Interviewer: The target is an HTH dtxR-type domain-containing protein from Nitrososphaerota: MSKLSPRRIDYLIAVFKCSKGKGYARQREIIEELGIAKPTASLMIKKLREEGYLEIRERRIFLDKKGEKMIEEALWKHGVLENAFVKLGLSSREACEISWRILDRVPSKIVERIWRNIGMPDRCPCGYLLPTGDREDILNFEVCKASDSLRRYGSDRSKSD

The starting minibinder is: MSENELLALQRAILKKYKGDKKIDKGLAKMFLMIIEQIAKEEPEVRKNPEYIASRKLFKKLAQ

Predicted complex (target, then binder):
């Protein structure tokens, strides 16, 4: 069975994680993080730059404002959906995994309605703060461990935490 | 998201609410909104008997 291809958000999260501590990512790091072929990564990274999500200078890959916004929105949706599924009786692991896979299928206005319905939590079930609006310091947010494992699209010991 | 992932979500939730468990109407409406949004993006899911049954059940529970 062939692997599912990473989505735009999967690439952006990979850049985000690989940038921690130095402010940029390298293509090799993205390839390793996602477990994908170099030509596939090169093509998608070029597309993301052309669409305004990334900036590339001298083989260093930087998140642009549009990329940071997409990550912030994804972390918001993920955290709200995660809380909703836990309230519906799923385990934290199930909630995290499923929320990560479906978040791009649920419009932000529906996620906002869910958020109000479940008591407007400010944290995911893992305890991480949810992004709120116009934050400039995206780097202060964390990516859930289960979503980290799912982004590799293959065997990875980190997904069993 | 594949059809299998939506069905897995539906099965996991339905397992929790089989038997005598009551569900808050707001939670039932919330789940209904989620599965309908996913099905909107995947038209073949709308024809799936498991989706149809889940939607019918949670629509009733949300009333």
């Amino acid at each position: 069975m062939s692997k599912l291809s990473p989505r735009r958000i999967d690439y952006l999260i990979a850049v985000f994680k690989c940038s921690k501590g130095k402010g940029y990512a390298r293509q090799r790091e993205i390839i390793e993080e996602l477990g994908i072929a170099k030509p596939t990564a090169s093509l998608m990274i070029k597309k993301l730059r052309e669409e305004g999500y990334l900036e590339i200078r001298e083989r260093r890959i930087f998140l642009d404002k549009k990329g940071e916004k997409m990550i912030e929105e994804a972390l918001w949706k993920h955290g709200v959906l995660e809380n909703a599924f836990v309230k519906l009786g799923l385990s934290s692991r199930e909630a995290c995994e499923i929320s990560w896979r479906i978040l791009d299928r649920v419009p932000s206005k529906i996620v906002e309605r869910i958020w109000r319905n479940i008591g407007m939590p400010d944290r995911c079930p893992c305890g991480y703060l949810l992004p709120t609006g116009d934050r400039e310091d995206i780097l202060n947010f964390e990516v859930c461990k289960a979503s980290d494992s799912l982004r590799r699209y293959g065997s990875d010991r980190s997904k069993s935490d | 998201m594949s059809e299998n992932e939506l069905l897995a979500l539906q099965r996991a939730i339905l397992k929790k609410y089989k038997g005598d468990k009551k569900i808050d109407k707001g939670l039932a409406k919330m789940f209904l909104m989620i599965i309908e949004q996913i099905a909107k993006e995947e038209p073949e899911v709308r024809k799936n008997p498991e989706y149809i049954a889940s939607r019918k059940l949670f629509k009733k529970l949300a009333q």

All structures and binding outcomes here are computed predictions, untested by experiment.

What happens with Q37E, in the binder's second helix?

Designer: Q37 rests against the target's P107 and I110. The edit is predicted to boost binding, so this candidate becomes the parent sequence. E37 keeps only the P107 contact, while the binder's K16 gains a salt bridge with target E94. The local contacts don't explain the gain.

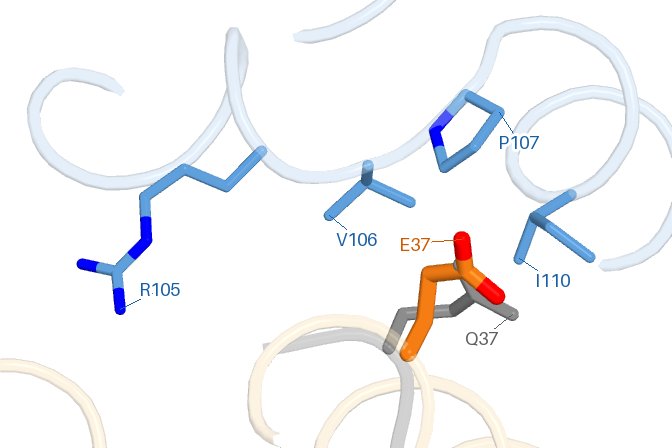
Q37E beside target R105, V106, P107 and I110, with the old side chain gray, the new one orange and target residues blue. Each close-up shows one of several predicted models, with close polar atoms joined by dashes; the text goes by what most predictions agree on, which may be fewer bonds.

Interviewer: What about K29R, in the same helix?

Designer: K29 has no lasting contact with the target. Predicted binding is about the same, and lysine stays. Arginine finds no partner either, which probably explains why the swap matters little.

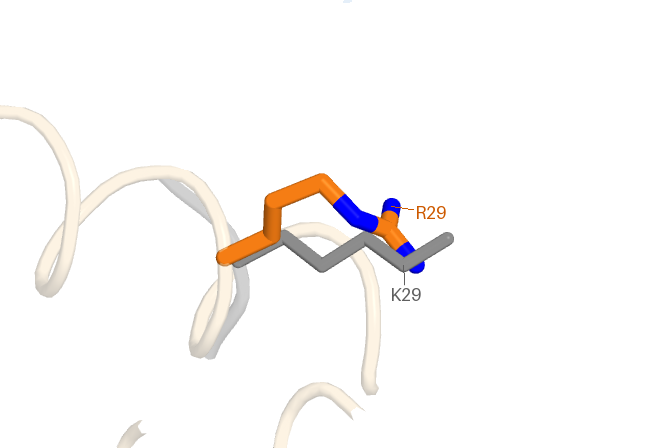
K29R, with no target residue near enough to draw.

Interviewer: And I34S, further along?

Designer: I34 lies against the target's F85 and I114. By the model, this candidate is far less likely to bind, and it is dropped. It cannot be placed reliably on the target. A small, polar serine probably leaves that hydrophobic patch poorly covered.

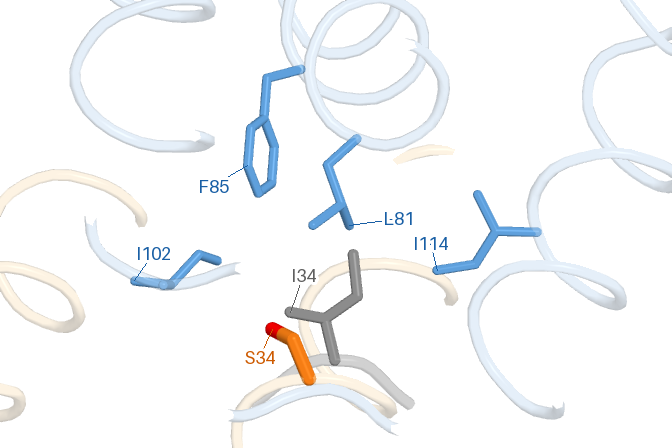
I34S laid onto the parent sequence's pose, with target L81, F85, I102 and I114.

Interviewer: How does Y17W fare, in the first helix?

Designer: Y17 touches target L88 and hydrogen-bonds to its backbone. The edit leaves predicted binding essentially unchanged, so tyrosine remains. Tryptophan makes no steady contact, suggesting that the tyrosine's interactions are dispensable.

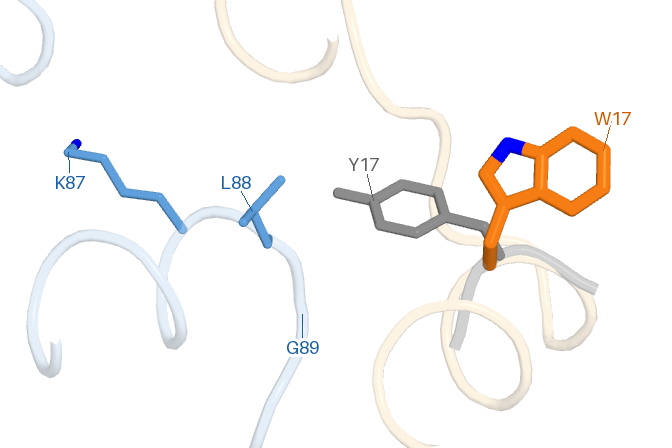
Y17W near target K87, L88 and G89.

Interviewer: What does E42K do, in the loop after the second helix?

Designer: E42 forms a salt bridge with target R105. Reversing the charge is predicted to diminish binding sharply, and glutamate stays. No dependable binding arrangement emerges, plausibly because lysine repels the arginine that glutamate attracts.

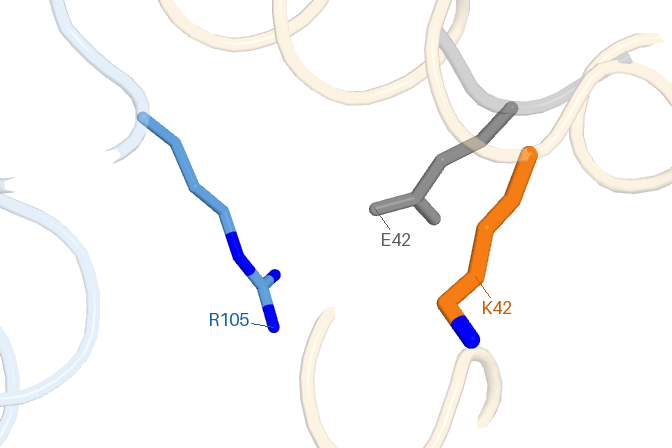
E42K beside target R105.

Interviewer: And E5Q, early in the first helix?

Designer: E5 leans on target R101 and forms a salt bridge with R105. The model makes this candidate much less likely to bind, so it is set aside. Its position on the target is uncertain. Glutamine is similar in size but neutral, which points to the negative charge as the important feature.

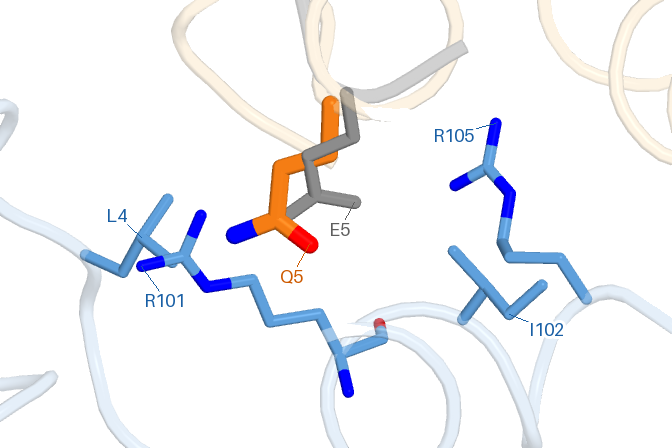
E5Q with target L4, R101, I102 and R105.

Interviewer: What comes of I13F, also in that helix?

Designer: I13 nestles against the target's L88 and L90. The edit is predicted to diminish binding greatly and is not kept. F13 holds L88 but loses L90. Elsewhere, binder M33 loses target R113, and binder M1 meets target L4. The bulky ring may fit poorly and shift the binder.

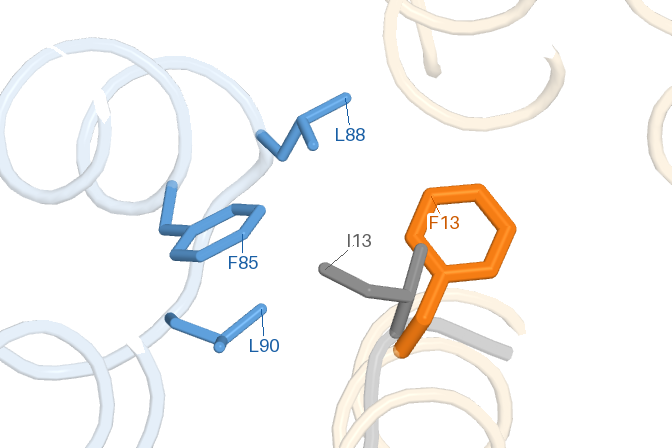
I13F among target F85, L88 and L90.

Interviewer: How about I38E, in the second helix?

Designer: I38 sits against the target's I102 and R105. With glutamate, the binder is far less likely to bind, by the model, so isoleucine stays. No convincing placement is found. Despite the nearby arginine, burying a charge against target I102 is probably costly.

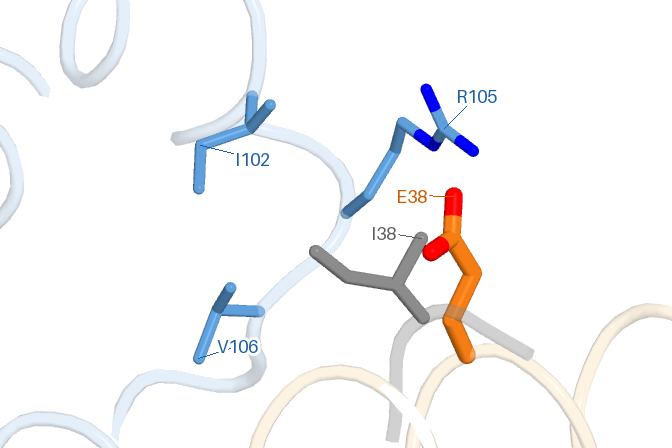
I38E laid onto the parent sequence's pose, with target I102, R105 and V106.

Interviewer: And I23E, in the loop between those helices?

Designer: I23 only grazes target L88. Predicted binding hardly moves, and the parent sequence stands. E23 has no persistent target contact, so its charge can presumably remain in water.

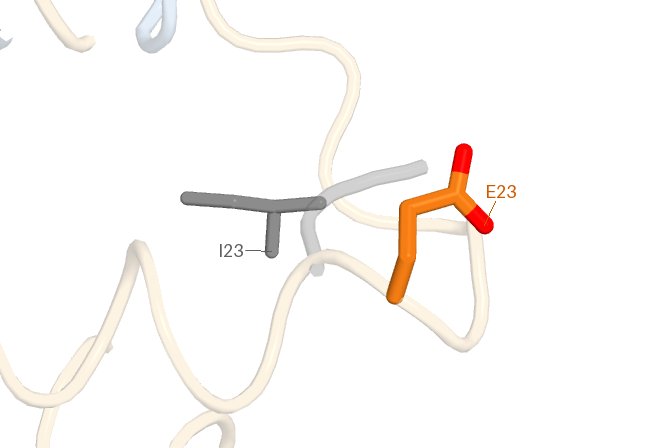
I23E, with the old binder laid onto the new pose and no target residue close enough to draw.

Interviewer: What happens with E41Q, at the end of the second helix?

Designer: In the parent sequence, E41 has no steady contact with the target. This candidate is more likely to bind, by the model, and Q41 is carried forward alongside E37. Glutamine lies against target R105 and hydrogen-bonds to its backbone. Its amide can donate a hydrogen bond, which glutamate ordinarily cannot, and that may explain the gain.

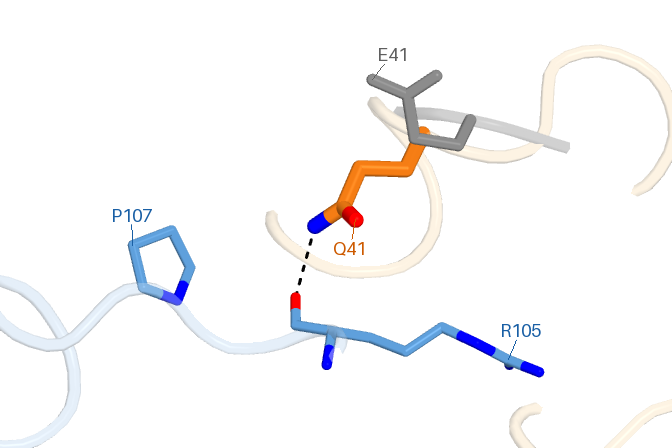
E41Q beside target R105 and P107.

Interviewer: What about K16R, in the first helix?

Designer: K16 touches the target's G89 and L90 and forms a salt bridge with its E94. The candidate is about as likely to bind, by the model, so lysine stays. Arginine reproduces those contacts, while binder E5 gains packing against target R105. Either long, positive side chain seems to serve.

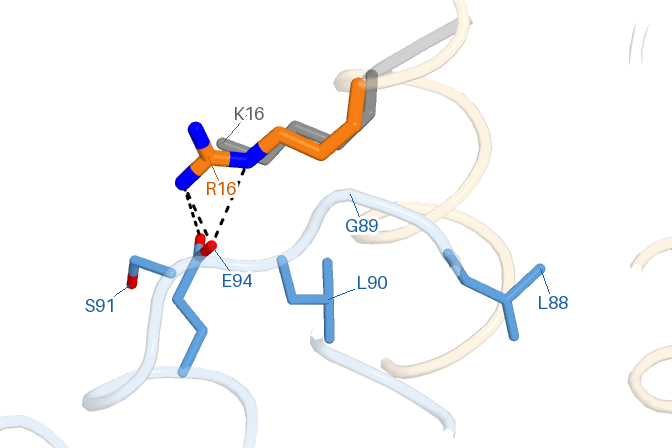
K16R with target L88, G89, L90, S91 and E94.

Interviewer: And Y17V, next door?

Designer: Y17 still touches target L88 and hydrogen-bonds to its backbone. Predicted binding stays level, and the edit is not adopted. Valine loses those contacts, while binder E5 settles against target R105. As with tryptophan, the result suggests that this position contributes little.

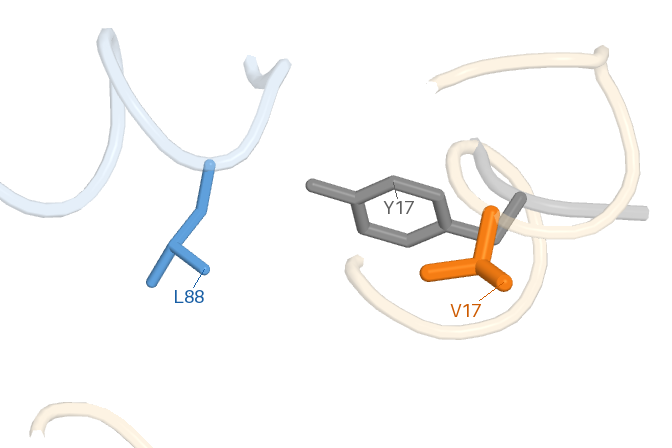
Y17V beside target L88.

Interviewer: How does the loop edit E42Y turn out?

Designer: E42 has its salt bridge with target R105. Tyrosine is predicted to diminish binding severely, so glutamate remains. Y42 touches and hydrogen-bonds to R105, but binder E5 also loses its salt bridge to that arginine. Together with E42K, this suggests that the position needs a negative charge, and that contact alone is insufficient.

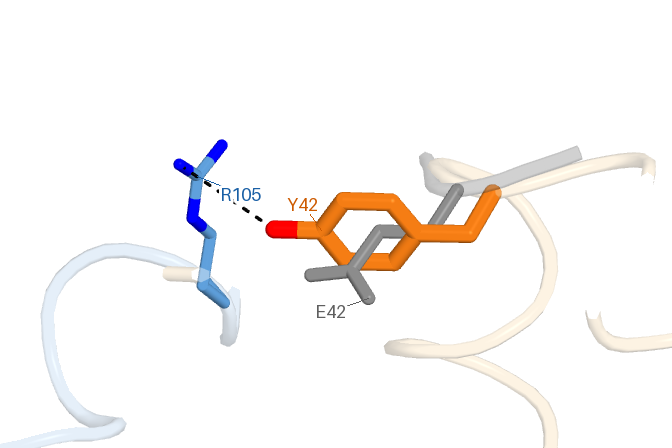
E42Y beside target R105.

Interviewer: What does E37G do, in the second helix?

Designer: E37 now rests on the target's P107 and I110. There is little change in predicted binding, and E37 stays. Glycine just brushes those residues. The backbone of binder S2 gains a hydrogen bond to target R105, while binder E5 loses its salt bridge there, and binder K16 loses target L90 and E94. These shifts don't readily explain the outcome, but glutamate appears optional at 37.

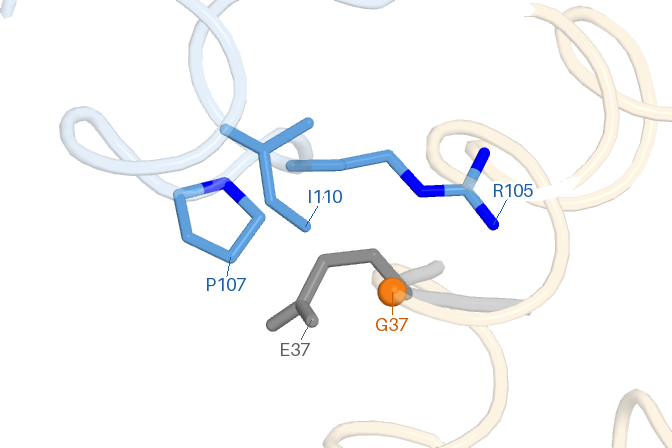
E37G near target R105, P107 and I110.

Interviewer: And I38M, beside it?

Designer: I38 contacts the target's I102, R105 and V106. Binding is predicted to be similar, so isoleucine is retained. Methionine keeps I102 and R105, loses V106, and adds a backbone hydrogen bond to R105. Binder Q41 gains a hydrogen bond to that arginine too, while binder E5 loses its packing against target R101. Unlike glutamate, methionine probably preserves the hydrophobic cover.

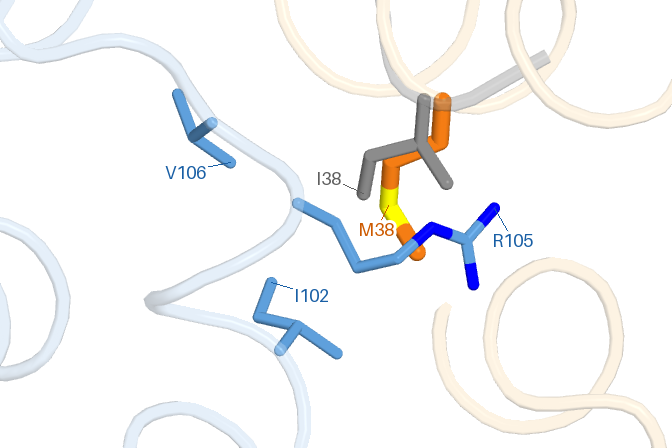
I38M with target I102, R105 and V106.

Interviewer: What about M30A, earlier in that helix?

Designer: M30 reaches the target's A84, L88, I114 and I118. The edit is predicted to boost binding and joins the parent sequence. Alanine touches only I114, but its neighbours gain contacts: binder L27 with target L88, binder F31 with target F85, and binder I34 with target L81. Removing bulk may let the helix seat more closely.

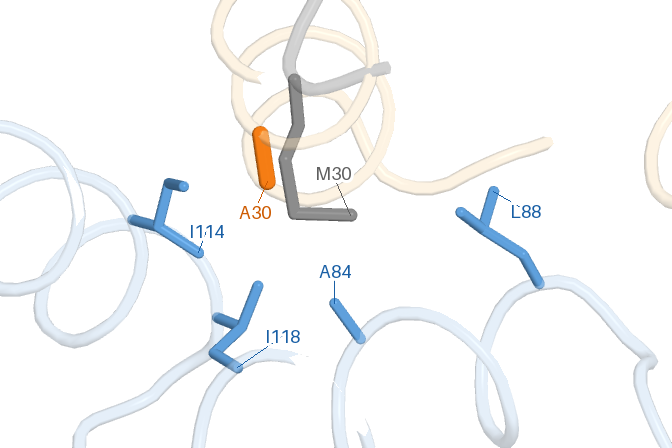
M30A among target A84, L88, I114 and I118.

Interviewer: How does I13V fare, in the first helix?

Designer: I13 lies against the target's L88 and L90. By the model, this candidate is about equally likely to bind, and isoleucine stays. Valine keeps both partners, unlike phenylalanine, so the site seems to suit a compact, branched side chain.

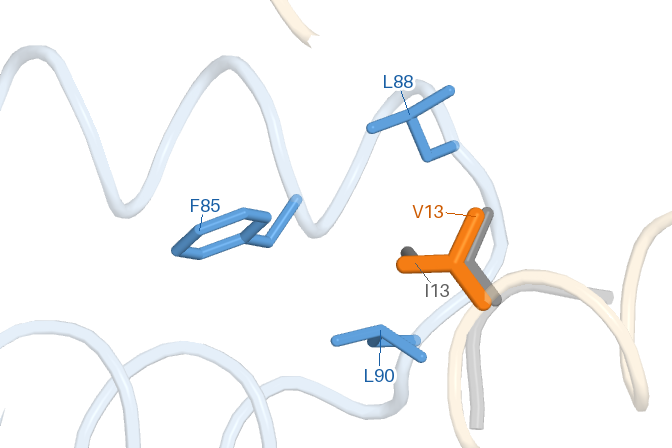
I13V among target F85, L88 and L90.

Interviewer: Which design is best overall?

Designer: The one carrying Q37E, E41Q and M30A. By the model, it is far more likely to bind than the starting design, and its interface is predicted with confidence: MSENELLALQRAILKKYKGDKKIDKGLAKAFLMIIEEIAKQEPEVRKNPEYIASRKLFKKLAQ

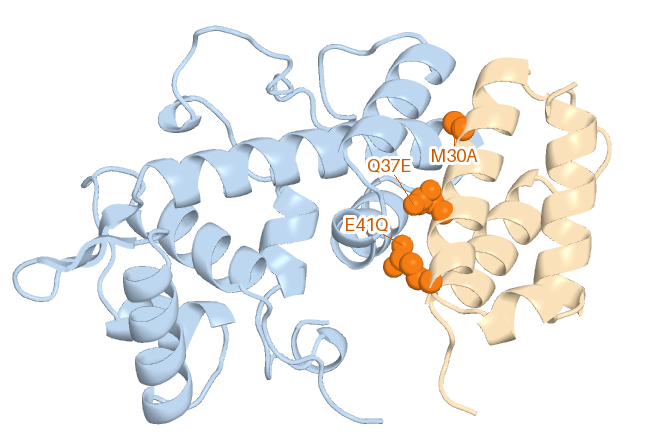
The final complex, with the target pale blue, the binder pale orange, and the side chains from M30A, Q37E and E41Q as orange spheres.

Interviewer: What does this target want from a binder?

Designer: The predictions favor hydrophobic packing next to a polar grip on target R105. That grip draws on glutamates at binder positions 5 and 42 for salt bridges, and on glutamine at 41 for a hydrogen bond to the target's backbone.

For packing, they favor isoleucine at binder position 34 against target L81, F85 and I114, isoleucine or methionine at 38 against target I102, and isoleucine or valine at 13 against target L88 and L90. A small alanine at 30 seems to help its neighbours settle in. At 37, glutamate is preferred to glutamine, though glycine does about as well as glutamate. Binder positions 16, 17, 23 and 29 tolerate the edits tried.

The predictions argue against removing the negative charge at 5 or 42, putting a polar or charged side chain at 34 or 38, and crowding position 13 with an aromatic ring.